Comparing variants of a minibinder against an Okeania Rpn family protein

The target is an Rpn family recombination-promoting nuclease/putative transposase from an unclassified Okeania.

Target sequence: MFSMEEFKKSRLYRGMKRLAREEITEENRQKGRQEGREEGILLTKLQVVPMFLELGLTVEEIAQRLELTVEQVQQAAQNNE

Starting binder sequence: SEEMLELYERAFEVAEKYPGPGERKELERALDEIRSEARELARGNPKLEKHRKNLEAFLESLKQ

Predicted starting complex, target first:
Amino acid sequence: MFSMEEFKKSRLYRGMKRLAREEITEENRQKGRQEGREEGILLTKLQVVPMFLELGLTVEEIAQRLELTVEQVQQAAQNNE
Amino acid sequence: SEEMLELYERAFEVAEKYPGPGERKELERALDEIRSEARELARGNPKLEKHRKNLEAFLESLKQ
């Protein structure tokens, strides 16, 4: 199911979620809020890729509509969850 | 459906347009509009309930 590249990105994904939860402290709010917002947008885009696939969009169409790379879409499609 | 996907796209556009707290009121207004439309879509189509919940969770994360 997962390729080595997807496994590496899945670990990064889990690390980002943990970071967003654990580093929301007073000191990290300025930087983390801006970077966390961009990260949250990216994570949500990846989560909805399967829904776009179910509607019949191609990987390239999804990449264009969500402003992702084809590689990001392919990885999200293979993660399923 | 296509309408729910359009709402996700609008939510992403709003999040990118208002990246900081300095435009909080504009952000919340735009997000509330998207939330209302998502609820209307799910009311008309129960199969969209899972997607509505996911979208609303994203919208709430943007209000922090």

All structures and outcomes here are computed predictions, and none has been tested by experiment.

Benchmarked against the starting design, the variant with A15D, N54T and F58T ranks lower for predicted binding. Originally, A15 in binder helix 1 rests against target I41, and F58 in helix 3 covers target I41 and T44, while binder N54 has no consistent partner. The variant cannot be placed reliably on the target. Putting a charge and a small polar group beside an isoleucine plausibly costs hydrophobic contact, although the mutations cannot be judged separately. The starting design remains the working design.

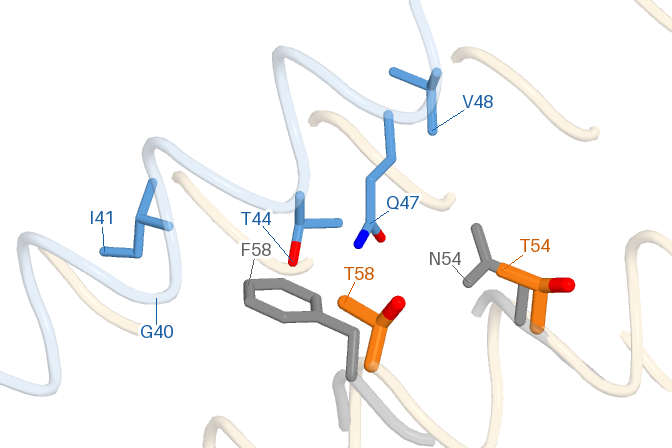
F58T and N54T are overlaid on the earlier pose near target I41, T44 and Q47, with old side chains in gray, new ones in orange and target residues in blue. These views use one predicted model apiece and draw its polar contacts as dashes; the text counts only contacts that most of the models share.

Combining E6Y, F58V and L62D yields a binder expected to grip the target far less firmly than the working design. Binder E6 has no regular contact to lose, but helix 3 has more at stake. Valine has less reach than the F58 ring, and binder L62 lies against target R37, with a backbone hydrogen bond to it. Aspartate might seem a good partner for arginine, yet no dependable bound structure emerges to support that pairing. The mutations are dropped.

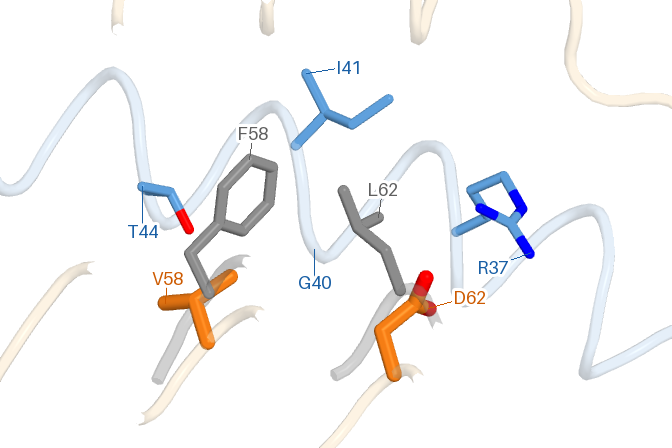
F58V and L62D are overlaid on the earlier pose beside target R37, G40, I41 and T44.

P21K is evaluated for its effect on binding, and the prediction is neutral. P21 sits in a binder loop and only grazes target R33, and the lysine finds no lasting partner. A position this peripheral can apparently exchange a rigid residue for a flexible, charged one with little consequence. The working design keeps proline.

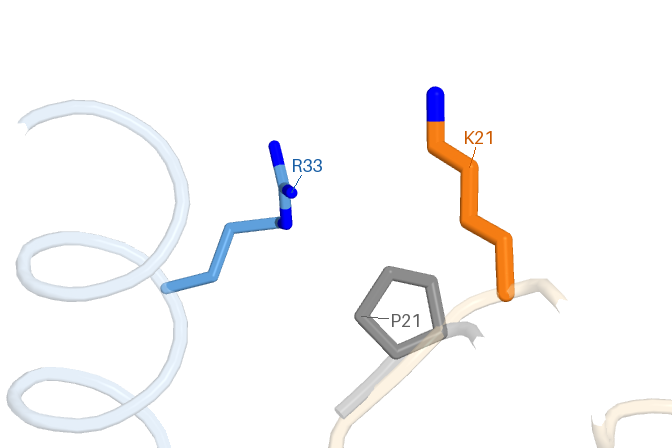
P21K is shown with target R33.

With A15N applied, predicted binding is enhanced. The alanine's contact with target I41 disappears, and the asparagine forms no persistent contact of its own. Instead, the binder shifts on the target. Binder L5 leaves target M51 and L55 for L57 and R65, binder Y8 gains target F52, and binder E16 no longer sits near the like-charged target E67. Altered packing and reduced repulsion may account for the gain, but the contacts do not explain why asparagine causes the shift. A15N enters the working design.

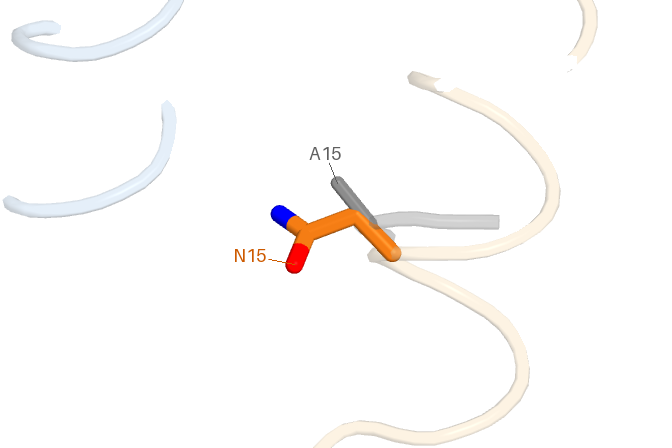
A15N is shown with the old binder laid onto the new pose, with no target residue close enough to draw.

Set against this working design, the F12Y variant ranks far lower for predicted binding. F12, in binder helix 1, nestles among target T44, K45, V48 and L66, whereas the tyrosine version has no convincing bound arrangement. The only chemical difference is a hydroxyl group. A buried hydroxyl needs both room and a hydrogen-bond partner, and this site may fail to supply them. The mutation is rejected.

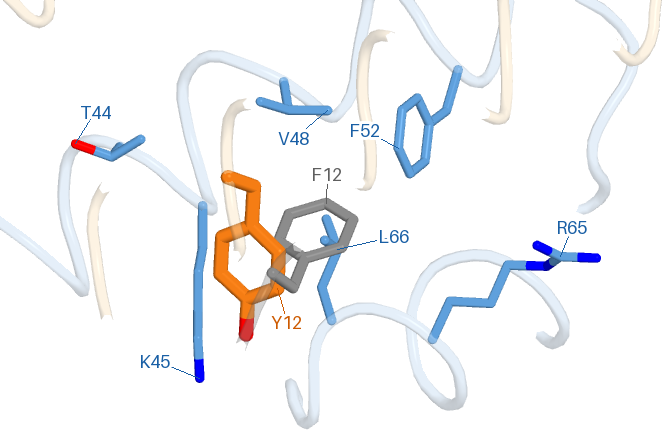
F12Y is shown among target T44, K45, V48 and L66.

Together, L5I, Y8I and E16V yield a binder predicted to hold the target more firmly. All three lie in helix 1. I5 keeps target F52 and L57 and exchanges R65 for L55. I8 retains target V48, M51 and F52 but lets go of L55, and V16 loses the glutamate's faint touch on target I41. Elsewhere, binder M4 gains target L55, binder L55 replaces binder N54 against target M51, and binder F12 trades target V48 and L66 for I41. Isoleucine suits this nonpolar surface, but no single mutation can take the credit. All three are carried forward.

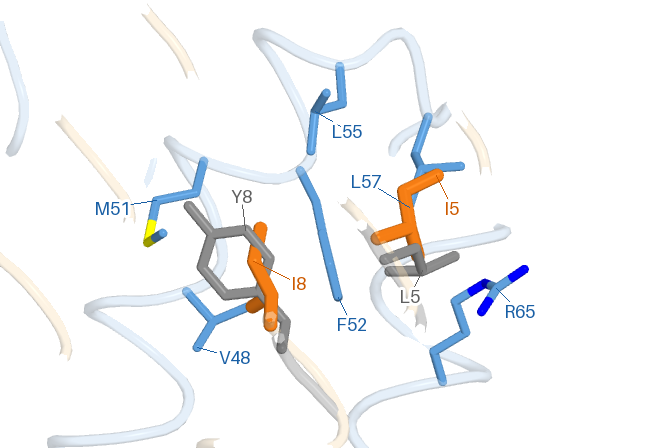
Y8I and L5I are shown against target V48, M51, F52, L55 and L57.

For I5V, the computed call on binding is neutral. Valine, one carbon smaller, still meets target F52 and L55 but no longer reaches L57, and binder L55 loses target M51. The remaining hydrophobic contact seems sufficient, though it offers no advantage, so I5 stays.

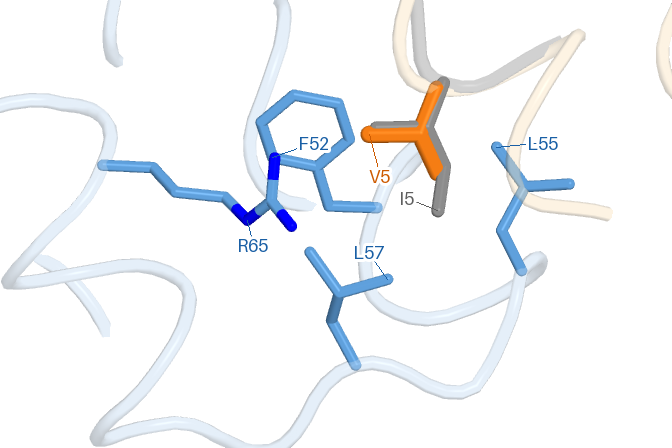
I5V is shown beside target F52, L55, L57 and R65.

With N15Q in place, binding is predicted to be greatly reduced. Binder N15 only brushes target T44, while the longer glutamine presses against that threonine and hydrogen-bonds to it. These contacts look like an improvement and do not explain the result. Because polar groups give up bonds to water when they pair, a new hydrogen bond is no guarantee of a net gain. Glutamine is not adopted.

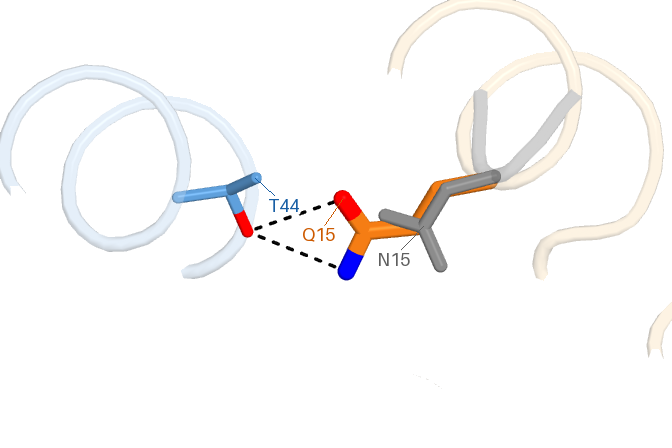
N15Q is shown with target T44.

Compared with the working design, the S1F variant ranks far lower in modelled binding. S1, at the binder's amino terminus, makes only glancing contact with target L55. A phenylalanine might be expected to pack against that leucine, but the variant has no trustworthy placement on the target, leaving the cause of the loss unclear. Serine is retained.

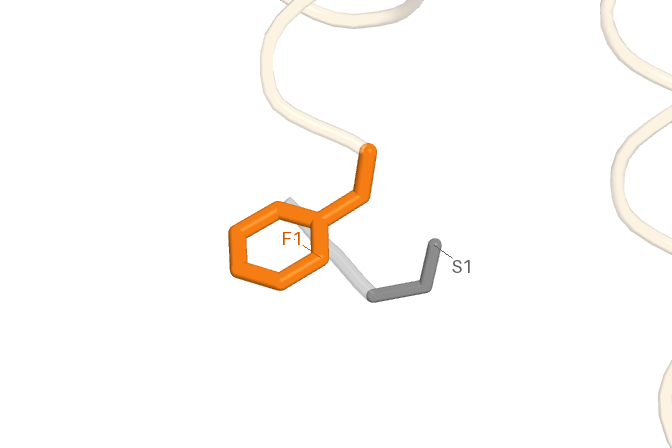
S1F is overlaid on the earlier pose, with no target residue near enough to draw.

M4I yields a binder expected to grip about as firmly as the working design. Either side chain at this helix 1 position leans on target L55, although the variant loses the contact between binder L55 and target M51. The site appears to accept both a flexible and a branched hydrophobic residue. The working design keeps M4.

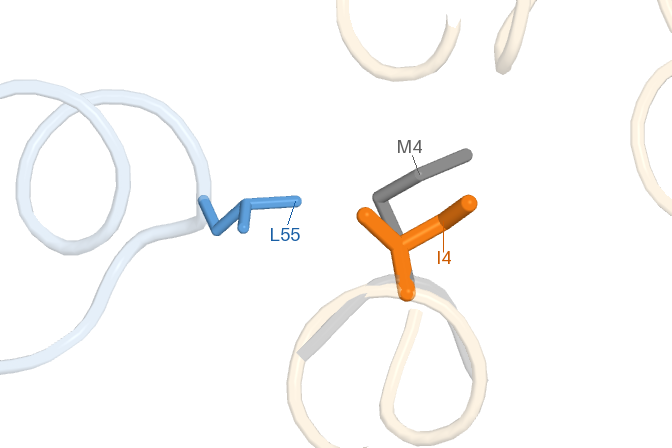
M4I is shown next to target L55.

S61Q is assessed for binding, and the predicted effect is neutral. In helix 3, glutamine hydrogen-bonds to target Q47 just as serine does. Target R37 gains a backbone hydrogen bond with binder V16 and contact with binder P19, while binder F58 loses target Q47. Polar side chains of quite different lengths can apparently serve here. S61 stays.

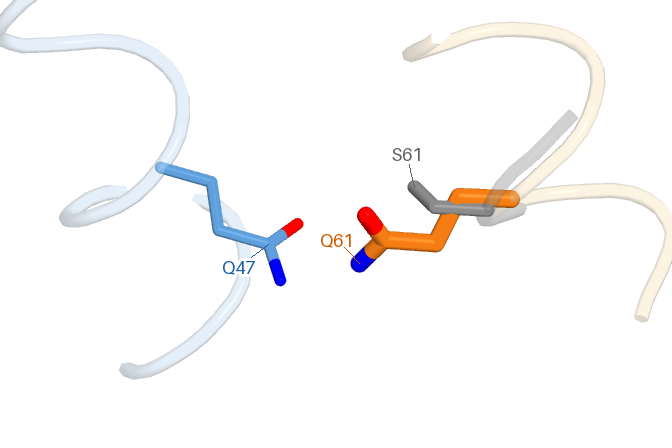
S61Q is shown with target Q47.

With I8F, F12I and N15S applied, modelled binding is enhanced. In helix 1, the aromatic ring effectively moves one turn toward the amino terminus. F8 keeps the isoleucine's contacts with target V48, M51 and F52 and extends to L55. I12 settles on target V48, giving up the phenylalanine's contacts with target I41, T44 and K45, and S15 skims target T44 as asparagine does. Binder I5 also gains target R65, and binder N54 takes over from binder L55 at target M51. A broad ring on the hydrophobic patch with a smaller neighbour may fit better, though the mutations are only assessed together. All three join the working design.

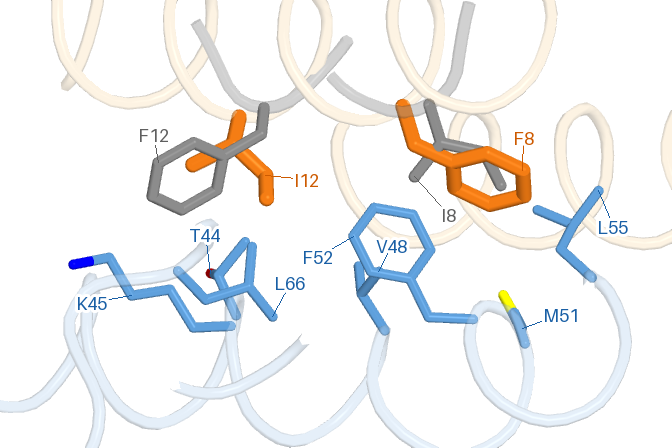
I8F and F12I are shown with target T44, K45, V48, M51, F52 and L55.

Benchmarked against the updated working design, the variant with I5M, N54D and F58Y ranks far lower for predicted binding. M5 preserves the contacts with target F52, L57 and R65. In helix 3, D54 still touches target M51, but the asparagine's hydrogen bond to target E54 gives way to neighbouring negative charges. Y58 replaces packing against target T44 with a hydrogen bond to its backbone. Binder S61 loses its bond to target Q47, while binder I12 gains target T44 and K45. Charge repulsion is a plausible contributor, though it is not isolated here. None of the mutations is kept.

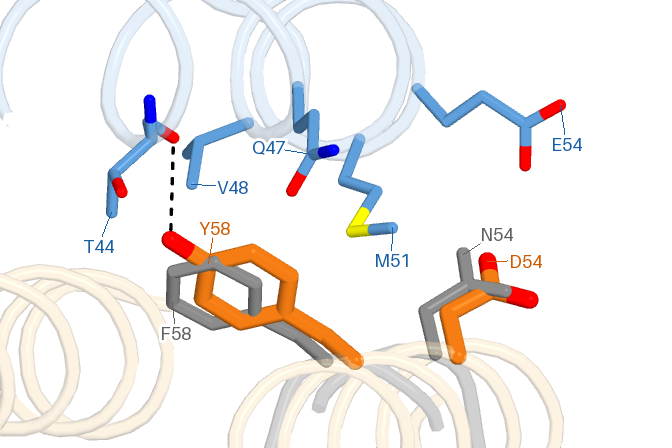
F58Y and N54D are shown with target T44, Q47, V48, M51 and E54.

The combination of E2D, H51I and N54L gives a binder predicted to hold on far less firmly. Binder E2 forms a salt bridge with target R65, whereas the shorter D2 ends up near the like-charged target E61. In helix 3, I51 leaves target E54 and lies against M51, F52 and L55. L54 gives up target M51 and the hydrogen bond to E54 in exchange for Q47 and V48, and binder M4 loses target L55. The new hydrophobic contacts seemingly fail to repay the lost polar ones. The working design is unchanged.

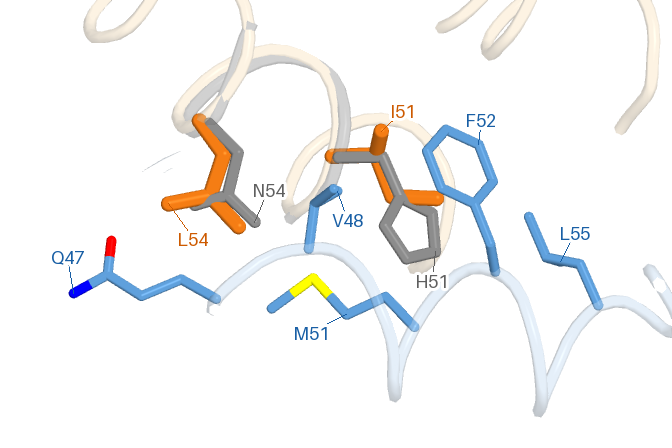
H51I and N54L are shown near target Q47, V48, M51, F52 and L55, with the old binder laid onto the new pose.

F8L, I12Y and K50R are evaluated together, and the binding prediction is strongly unfavorable. L8 holds target M51, F52 and L55 but misses V48, and Y12 also leaves target V48, for K45 and L66. In helix 3, R50 preserves the lysine's salt bridge to target E54 and adds packing there. Binder E2 and I5 both lose target R65, and binder N54 loses target M51. Tyrosine is a reasonable suspect given the F12Y result, but the other mutations may contribute. The variant is set aside.

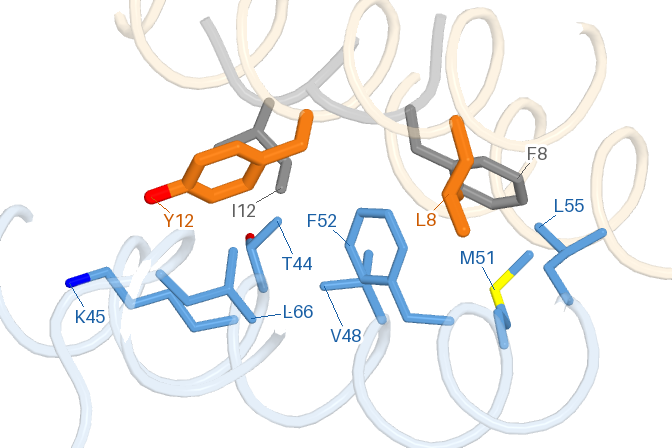
F8L and I12Y are shown among target K45, V48, M51, F52, L55 and L66.

With E9Q, I12Y and N54M applied, binding is expected to fall sharply. In helix 1, the uncharged Q9 loses the salt bridge to target R65 and only grazes it and F52, although binder E6 picks up a bridge to that arginine. Y12 again moves from target V48 to K45 and L66. M54 touches target F2, M51 and E54 without the asparagine's hydrogen bond. Binder I5 loses target F52 and R65, and binder F8 loses target V48, suggesting that the disturbance spreads along helix 1. These mutations are not carried forward.

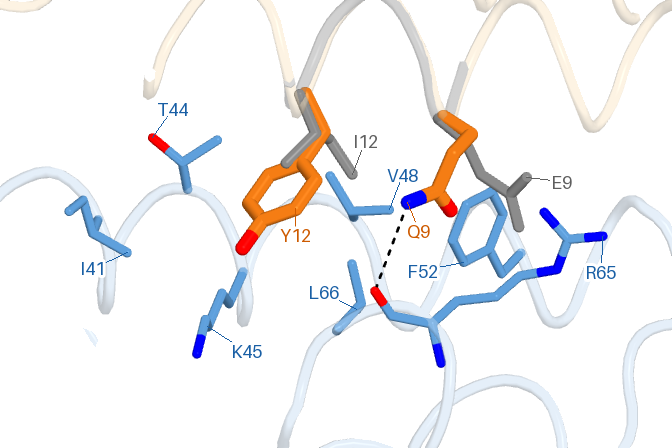
I12Y and E9Q are shown near target K45, V48, F52, R65 and L66, with the old binder laid onto the new pose.

Relative to the working design, the variant with I5K, I12W and S61L ranks far lower for computed binding. No credible complex is obtained, so any explanation rests on the old contacts. Lysine brings a charge to where I5 meets target F52, L57 and the positively charged R65. Tryptophan adds considerable bulk where I12 meets target V48, and a leucine side chain cannot reproduce the hydrogen bond from S61 to target Q47. Any of these could matter, and all are discarded.

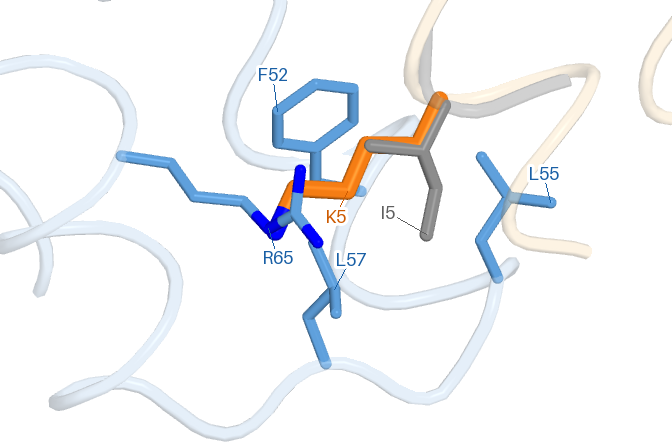
I5K is overlaid on the earlier pose beside target F52, L55, L57 and R65.

The best design overall is the one formed by adding I8F, F12I and N15S, and it differs from the start by L5I, Y8F, F12I, A15S and E16V. It ranks far above the start for predicted binding, and its interface is modelled with confidence.

Final binder sequence: SEEMIELFERAIEVSVKYPGPGERKELERALDEIRSEARELARGNPKLEKHRKNLEAFLESLKQ

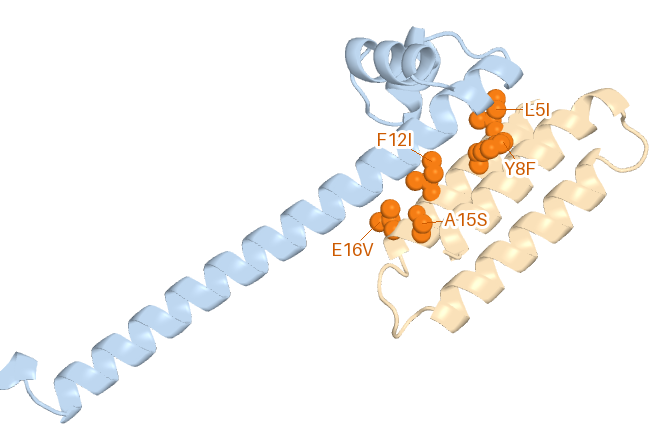
The whole final complex is shown with the target in pale blue, the binder in pale orange and side chains that differ from the start as orange spheres.

For this target, the predictions favor a binder that covers the hydrophobic surface around target V48, M51, F52 and L55 with helices 1 and 3. On helix 1, that means nonpolar residues at positions 4 (methionine or isoleucine) and 5 (isoleucine or valine), F8 paired with the smaller I12, and V16 against target I41. Asparagine or serine at binder position 15 features in the improved designs despite making little contact. On helix 3, F58 spans target T44, Q47, V48 and M51, and every variant replacing it fares worse, though always alongside other mutations.

Around that core, the predictions favor complementary polar groups: binder E2 and E9 for target R65, binder K50 and N54 for target E54, and serine or glutamine at binder position 61 for target Q47. The clearest things to avoid in the binder, each assessed alone, are tyrosine at 12, glutamine at 15 and phenylalanine at 1. The combined variants also argue, less directly, against putting charges on the hydrophobic face, placing acidic residues beside target glutamates, or replacing the polar rim with nonpolar side chains.